# Minibinder design against an anti-sigma factor antagonist

The target is the anti-sigma factor antagonist from Actinophytocola sp.

Target sequence: MTVEMSELKGRTLGPGVDDVLVVRVTDEVDVKTAPNLQQALDETLDRMTGGCVVVDLTDVAFFGSPGLAVLANAAAKADQQSCQLRIVVGVNPIVRRSIEVTGLDQVLVLCVNVVEAATL

Starting binder sequence: MSMSIFERLREIIREMKETAKTMGLGDLEFFLAFLNHVFQAFYGNSKDHDGTDFYYDEEEFEKFEEEYEELREVFKERIREIRRRRRRR

Every structure and binding outcome here is a computer prediction, and none is a measurement.

## Helix 2 and the loop beyond it

The first mutant is A33Y, in the binder's helix 2, where A33 only grazes the target's S65. It is predicted to bind worse than the starting design, which remains the running best. No reliable pose emerges, perhaps because a tyrosine ring needs more room than this spot offers.

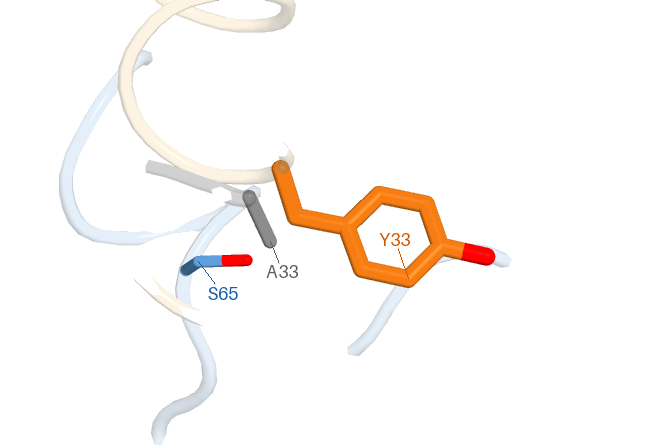
A33Y beside the target's S65, with the old side chain gray, the new one orange and target residues blue. Each close-up shows one of several predicted models, with close polar atoms joined by dashes; the discussion ignores those that don't recur across predictions.

Next come F30M, F42I, N45L and Y55R together. In helix 2, F30 rests against the target's G64, S65, L68, S98, V101 and T102, F42 meets its A72 and N73, and N45 hydrogen-bonds to N73. The backbone of loop residue Y55 bonds to the target's Q80. Predicted binding is worse, with no dependable pose. Losing the F30 ring or the N45 amide could matter, but neither is tested alone here.

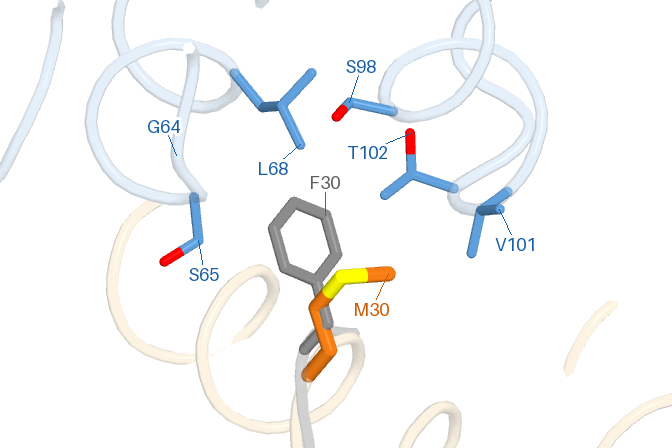
F30M among the target's G64, S65, L68, S98, V101 and T102.

F34K replaces a helix 2 ring that lies on the target's L68, A69, T102 and L104. This mutant is predicted to bind worse and cannot be placed with confidence. The patch is largely nonpolar, so lysine probably gives up close packing while bringing a charge that has no partner.

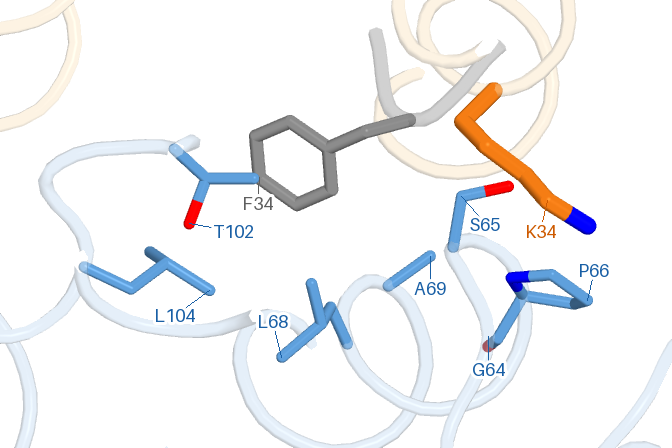
F34K laid onto the earlier pose, near the target's L68, A69, T102 and L104.

F30S changes only the ring spanning the target's surface from G64 and L68 to V101 and T102. The prediction is for worse binding, and the pose is uncertain. Serine is likely too small and polar to cover that area.

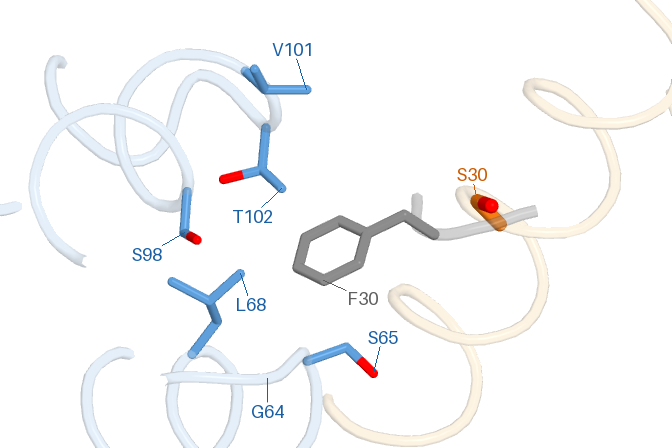
F30S with the target's G64, S65, L68, S98, V101 and T102.

With F42L, the binder exchanges the ring that touches the target's A72 and N73. It is predicted to bind about as well as the running best, and the change is not kept. L42 still meets N73, and the binder's H37 gains a hydrogen bond to the target's S65. An aromatic ring seems dispensable here.

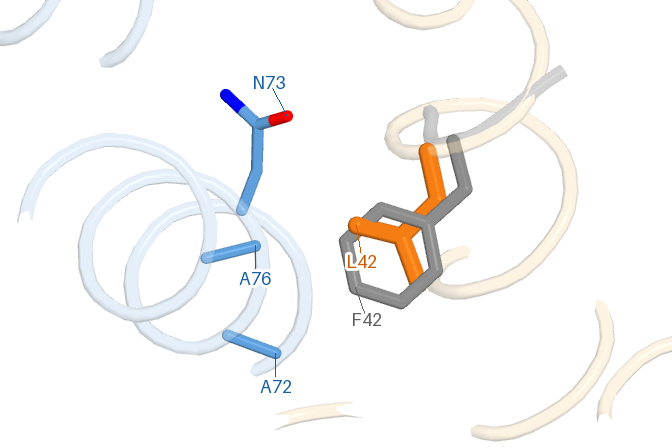
F42L near the target's A72, N73 and A76.

Another mutant combines E15Y in helix 1 with F34Y, V38F and F42H. E15 hydrogen-bonds to the target's Q106, V38 sits on its A69, and F34 and F42 cover its L68 and N73 patches respectively. The combination is expected to bind worse and yields no trustworthy pose. Larger groups at 34 and 38 may crowd the interface, though no single change can be blamed.

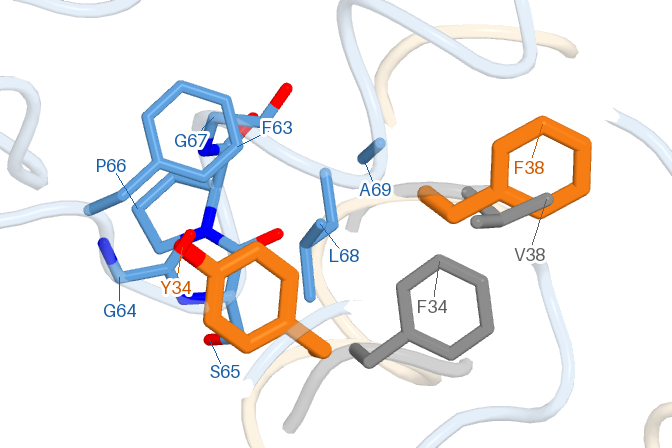
F34Y and V38F laid onto the earlier pose, along the target's F63 to A69.

V38K puts a long, charged side chain where valine contacts the target's A69. Binding is predicted to be worse, without a clear pose. An alanine methyl group offers a charge no compensation for lost water, which may be the reason.

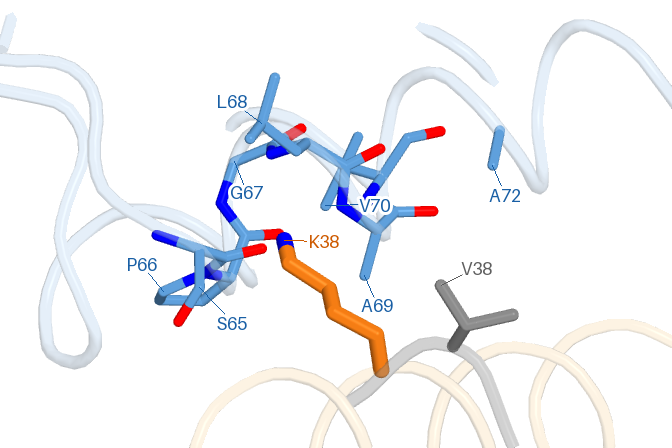
V38K laid onto the earlier pose, facing the target's S65 to V70 and A72.

## Helix 1 and the middle of helix 2

In helix 1, M16L alters a residue that just brushes the target's V101, T102 and G103. The mutant is predicted to bind worse, and its placement is unresolved. Such faint contacts do not explain the result.

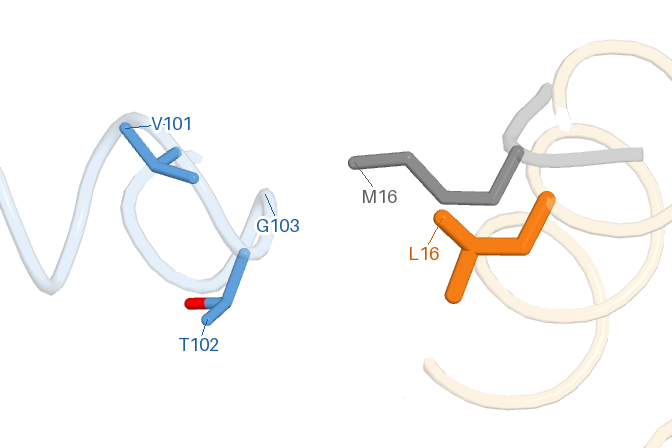
M16L beside the target's V101, T102 and G103.

H37D and A41I come as a pair in helix 2, where H37 leans on the target's S65 and P66, and A41 on its N73. This mutant is predicted to bind far better and becomes the running best. D37 hydrogen-bonds to S65 while still touching P66, and I41 reaches the target's Q38, A69, V70 and N73. The binder's I5 loses contact with the target's V107. Aspartate is a good acceptor for a serine hydroxyl, and isoleucine plausibly fills space that alanine leaves empty, but their shares of the gain are unknown.

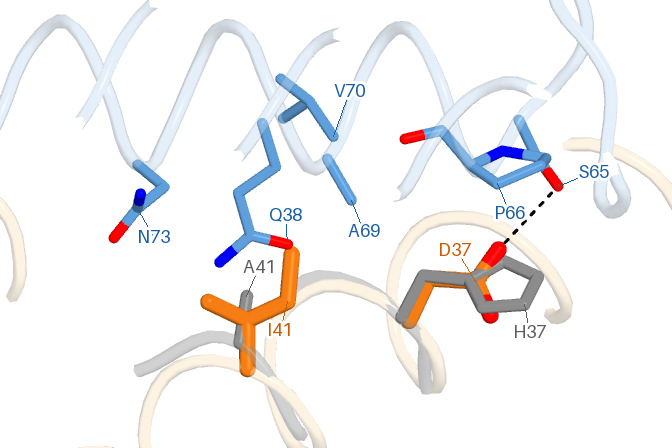
H37D and A41I with the target's Q38, S65, P66, A69, V70 and N73.

I5V shortens a helix 1 side chain that now rests on the target's A76. Better binding is predicted, so the change joins the running best. V5 touches the target's A75, A76 and V107, although the binder's F42 slips off A76. The smaller side chain may let this end of the helix settle more snugly.

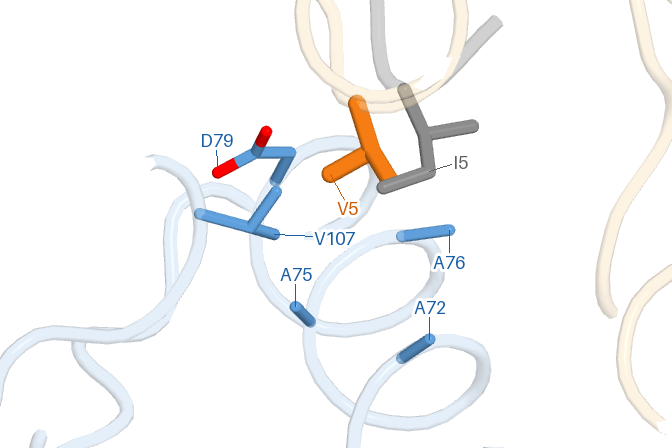
I5V near the target's A72, A75, A76, D79 and V107.

L9N changes a helix 1 leucine in only light contact with the target's L104 and V107. The mutant is predicted to bind far worse and has no convincing pose. Those slight contacts hardly account for the drop. Leucine may help hold the binder's helices together, and asparagine is both polar and a poor helix former.

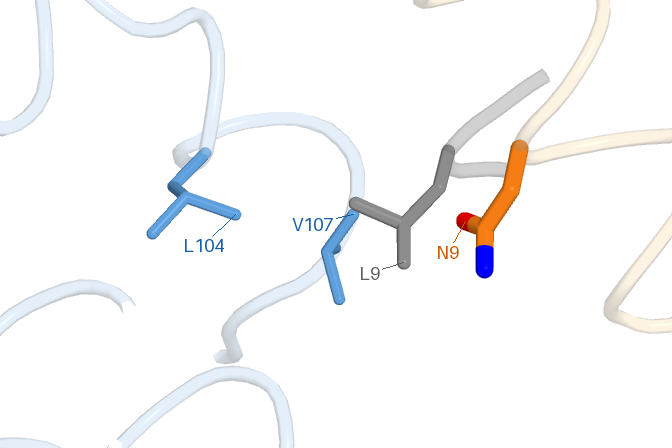
L9N laid onto the earlier pose, near the target's L104 and V107.

## Both helices and the loop

E11R is paired with F34Y. E11, in helix 1, skims the target's Q106, while F34 covers its L68, A69, T102 and L104. Predicted binding is far worse, and no firm pose is found. A hydroxyl forced into that nonpolar patch is a plausible cause, though E11R may contribute.

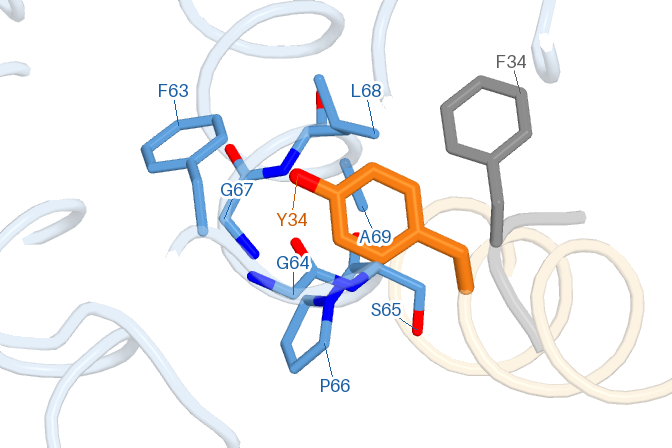
F34Y laid onto the earlier pose, along the target's F63 to A69.

The next mutant carries R8K, L9Y, F34R and D53M. R8, in helix 1, lies against the target's V107 and hydrogen-bonds to its backbone. L9 lightly touches the target's L104 and V107, F34 fills the L68 patch, and loop residue D53 grazes the target's K77. The result is far worse predicted binding with an undetermined pose. Arginine at 34 may suffer as lysine does, but the other changes cloud that reading.

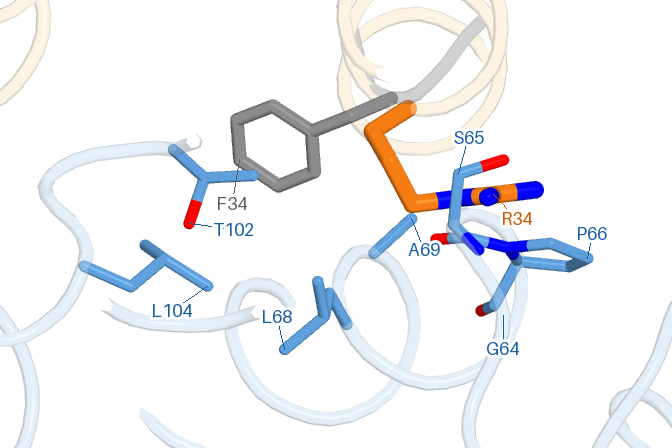
F34R laid onto the earlier pose, near the target's L68, A69, T102 and L104.

F30S returns alongside I41Y, F42M and F54Y. F30 covers the target's G64 to T102 contact patch, I41 meets its Q38, A69, V70 and N73, F42 touches its A72 and N73, and loop residue F54 lies on its A76, K77 and Q80. This mutant is predicted to bind far worse. Y41 hydrogen-bonds to the target's Q38, Y54 bonds to its Q38 and D42, and M42 moves onto its A69. However, S30 makes no lasting contact, the binder's D27 loses its salt bridge to the target's R97, and F34 leaves A69. The binder seems to shift, with new bonds at one end failing to repay losses at the other.

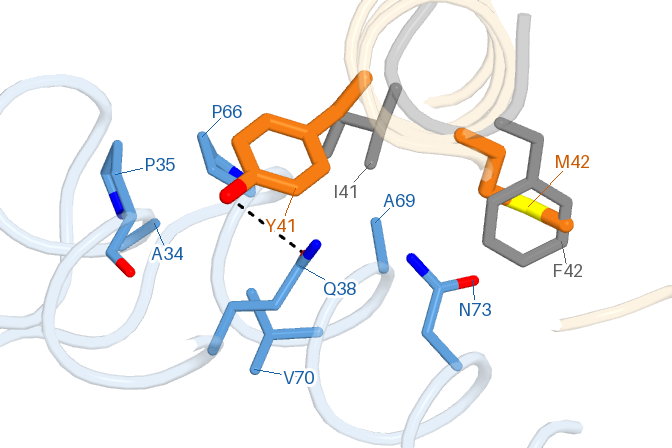
I41Y and F42M with the old binder laid onto the new pose, near the target's A34, Q38, P66, A69, V70 and N73.

## The helix 1 face and its neighbours

S4T, just before helix 1, is combined with I12V, E15R and M16K within it. S4 grazes the target's D79, I12 sits on its G103 and L104, E15 hydrogen-bonds to its Q106, and M16 brushes its V101 to G103. The mutant is predicted to bind better, and all these changes enter the running best. K16 hydrogen-bonds to the backbone of V101 and V12 stays on G103, while T4 and R15 make only glancing contact with D79 and Q106. The binder's L9 and F42 gain contact with the target's V107 and A76 respectively, and D37 leaves its P66. Lysine suits an exposed backbone carbonyl, but the gain belongs to the set.

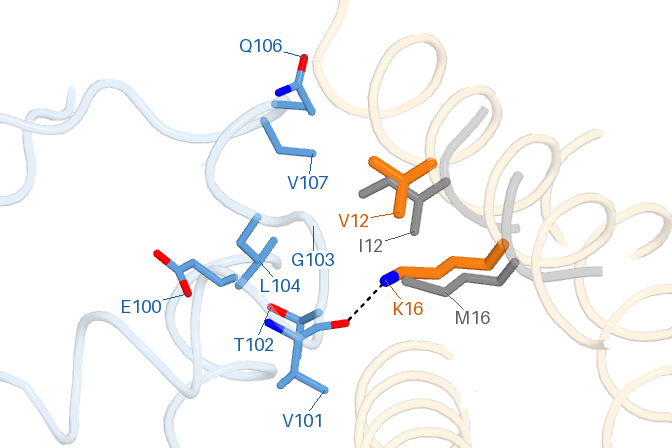
I12V and M16K beside the target's E100 to L104, Q106 and V107.

R8I and L9I come with F31Q and D37G. R8 and L9 both contact the target's V107, with R8 bonding to its backbone. In helix 2, F31 touches the target's T102 and D37 bonds to its S65. Binding is expected to be far worse, and the pose is unreliable. Glycine removes the S65 bond and may loosen the helix, while glutamine removes a nonpolar ring, so several causes are possible.

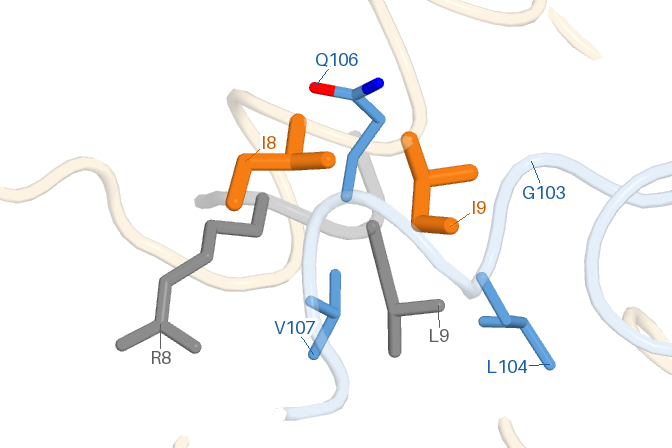
R8I and L9I near the target's G103, L104, Q106 and V107.

R8Y and V12S change the residues facing the target's V107 and G103 respectively. The pair is predicted to bind far worse, with no settled pose. Tyrosine may be too bulky, or serine too small and polar to cover G103.

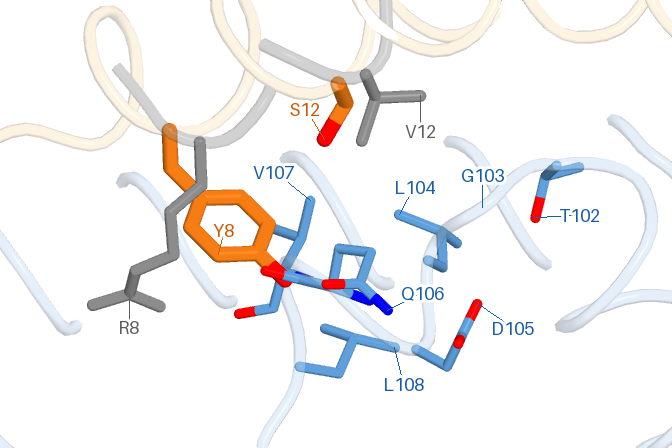
R8Y and V12S laid onto the earlier pose, along the target's T102 to L108.

V38L is tried with Y55H. V38 rests on the target's A69, and Y55 touches its Q80 and bonds to it through the backbone. Predicted binding is about the same, so neither change is kept. L38 stays on A69, and H55 keeps the backbone bond, which needs no particular side chain. Position 38 appears to accept a modestly larger aliphatic residue.

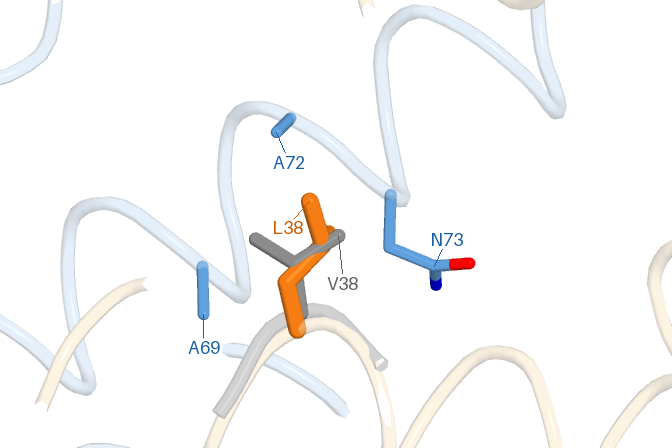
V38L near the target's A69, A72 and N73.

R8Q and K16S alter the side chains that hydrogen-bond to the target's backbone at V107 and V101. The mutant is predicted to bind much like the running best, which stays unchanged. Both bonds disappear: Q8 still lies on V107, and S16 has no consistent contact. The binder's L9 trades V107 for the target's A72, while V12 and D37 pick up its Q106 and P66. Either the bonds add little or this repacking offsets their loss.

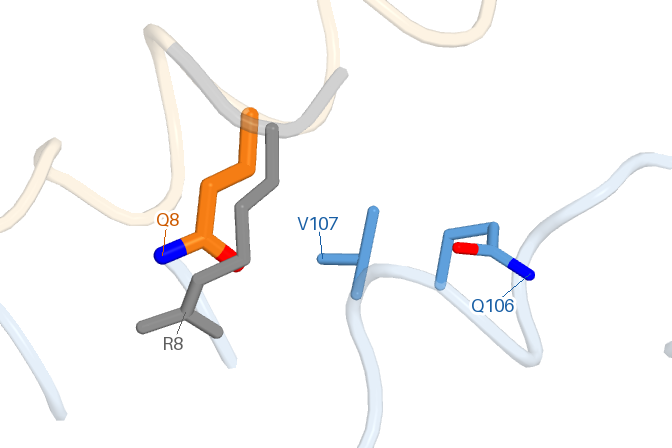
R8Q beside the target's Q106 and V107.

## The resulting complex

The best design carries S4T, I5V, I12V, E15R, M16K, H37D and A41I. It is predicted to bind far better than the start, with a confidently modelled interface.

Final binder sequence: MSMTVFERLREVIRRKKETAKTMGLGDLEFFLAFLNDVFQIFYGNSKDHDGTDFYYDEEEFEKFEEEYEELREVFKERIREIRRRRRRR

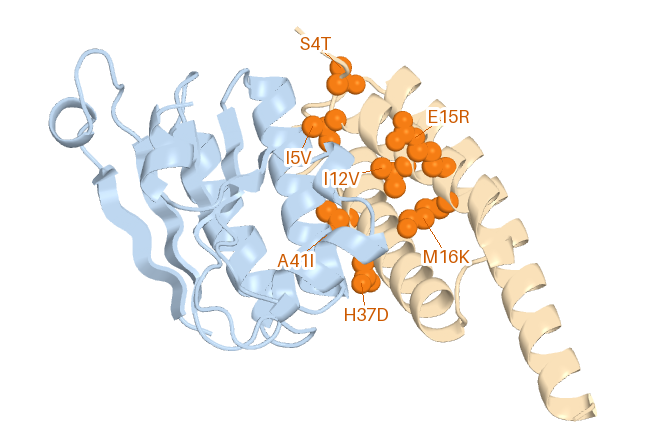
The whole complex, with the target pale blue, the binder pale orange and side chains that differ from the start as orange spheres.

## What the target wants

The predictions favor phenylalanine at binder positions 30 and 34, covering the target's surface around L68 and T102. Further along helix 2, they favor valine or leucine at 38 against the target's A69, and, as a pair, aspartate at 37 for its S65 and isoleucine at 41 for its V70 region. Position 42 takes phenylalanine or leucine. The binder's D27 salt bridge to R97 and N45 bond to N73 are present in the best design, though never tested alone.

In helix 1, the predictions favor valine at 5 against the target's A75 and A76, leucine at 9, and an aliphatic residue at 12 over its G103. The backbone bonds made by the binder's R8 and K16 look optional. They disfavor serine at 30, charge at 34 or 38, tyrosine at 33, asparagine at 9 and leucine at 16, and probably tyrosine at 34 as well.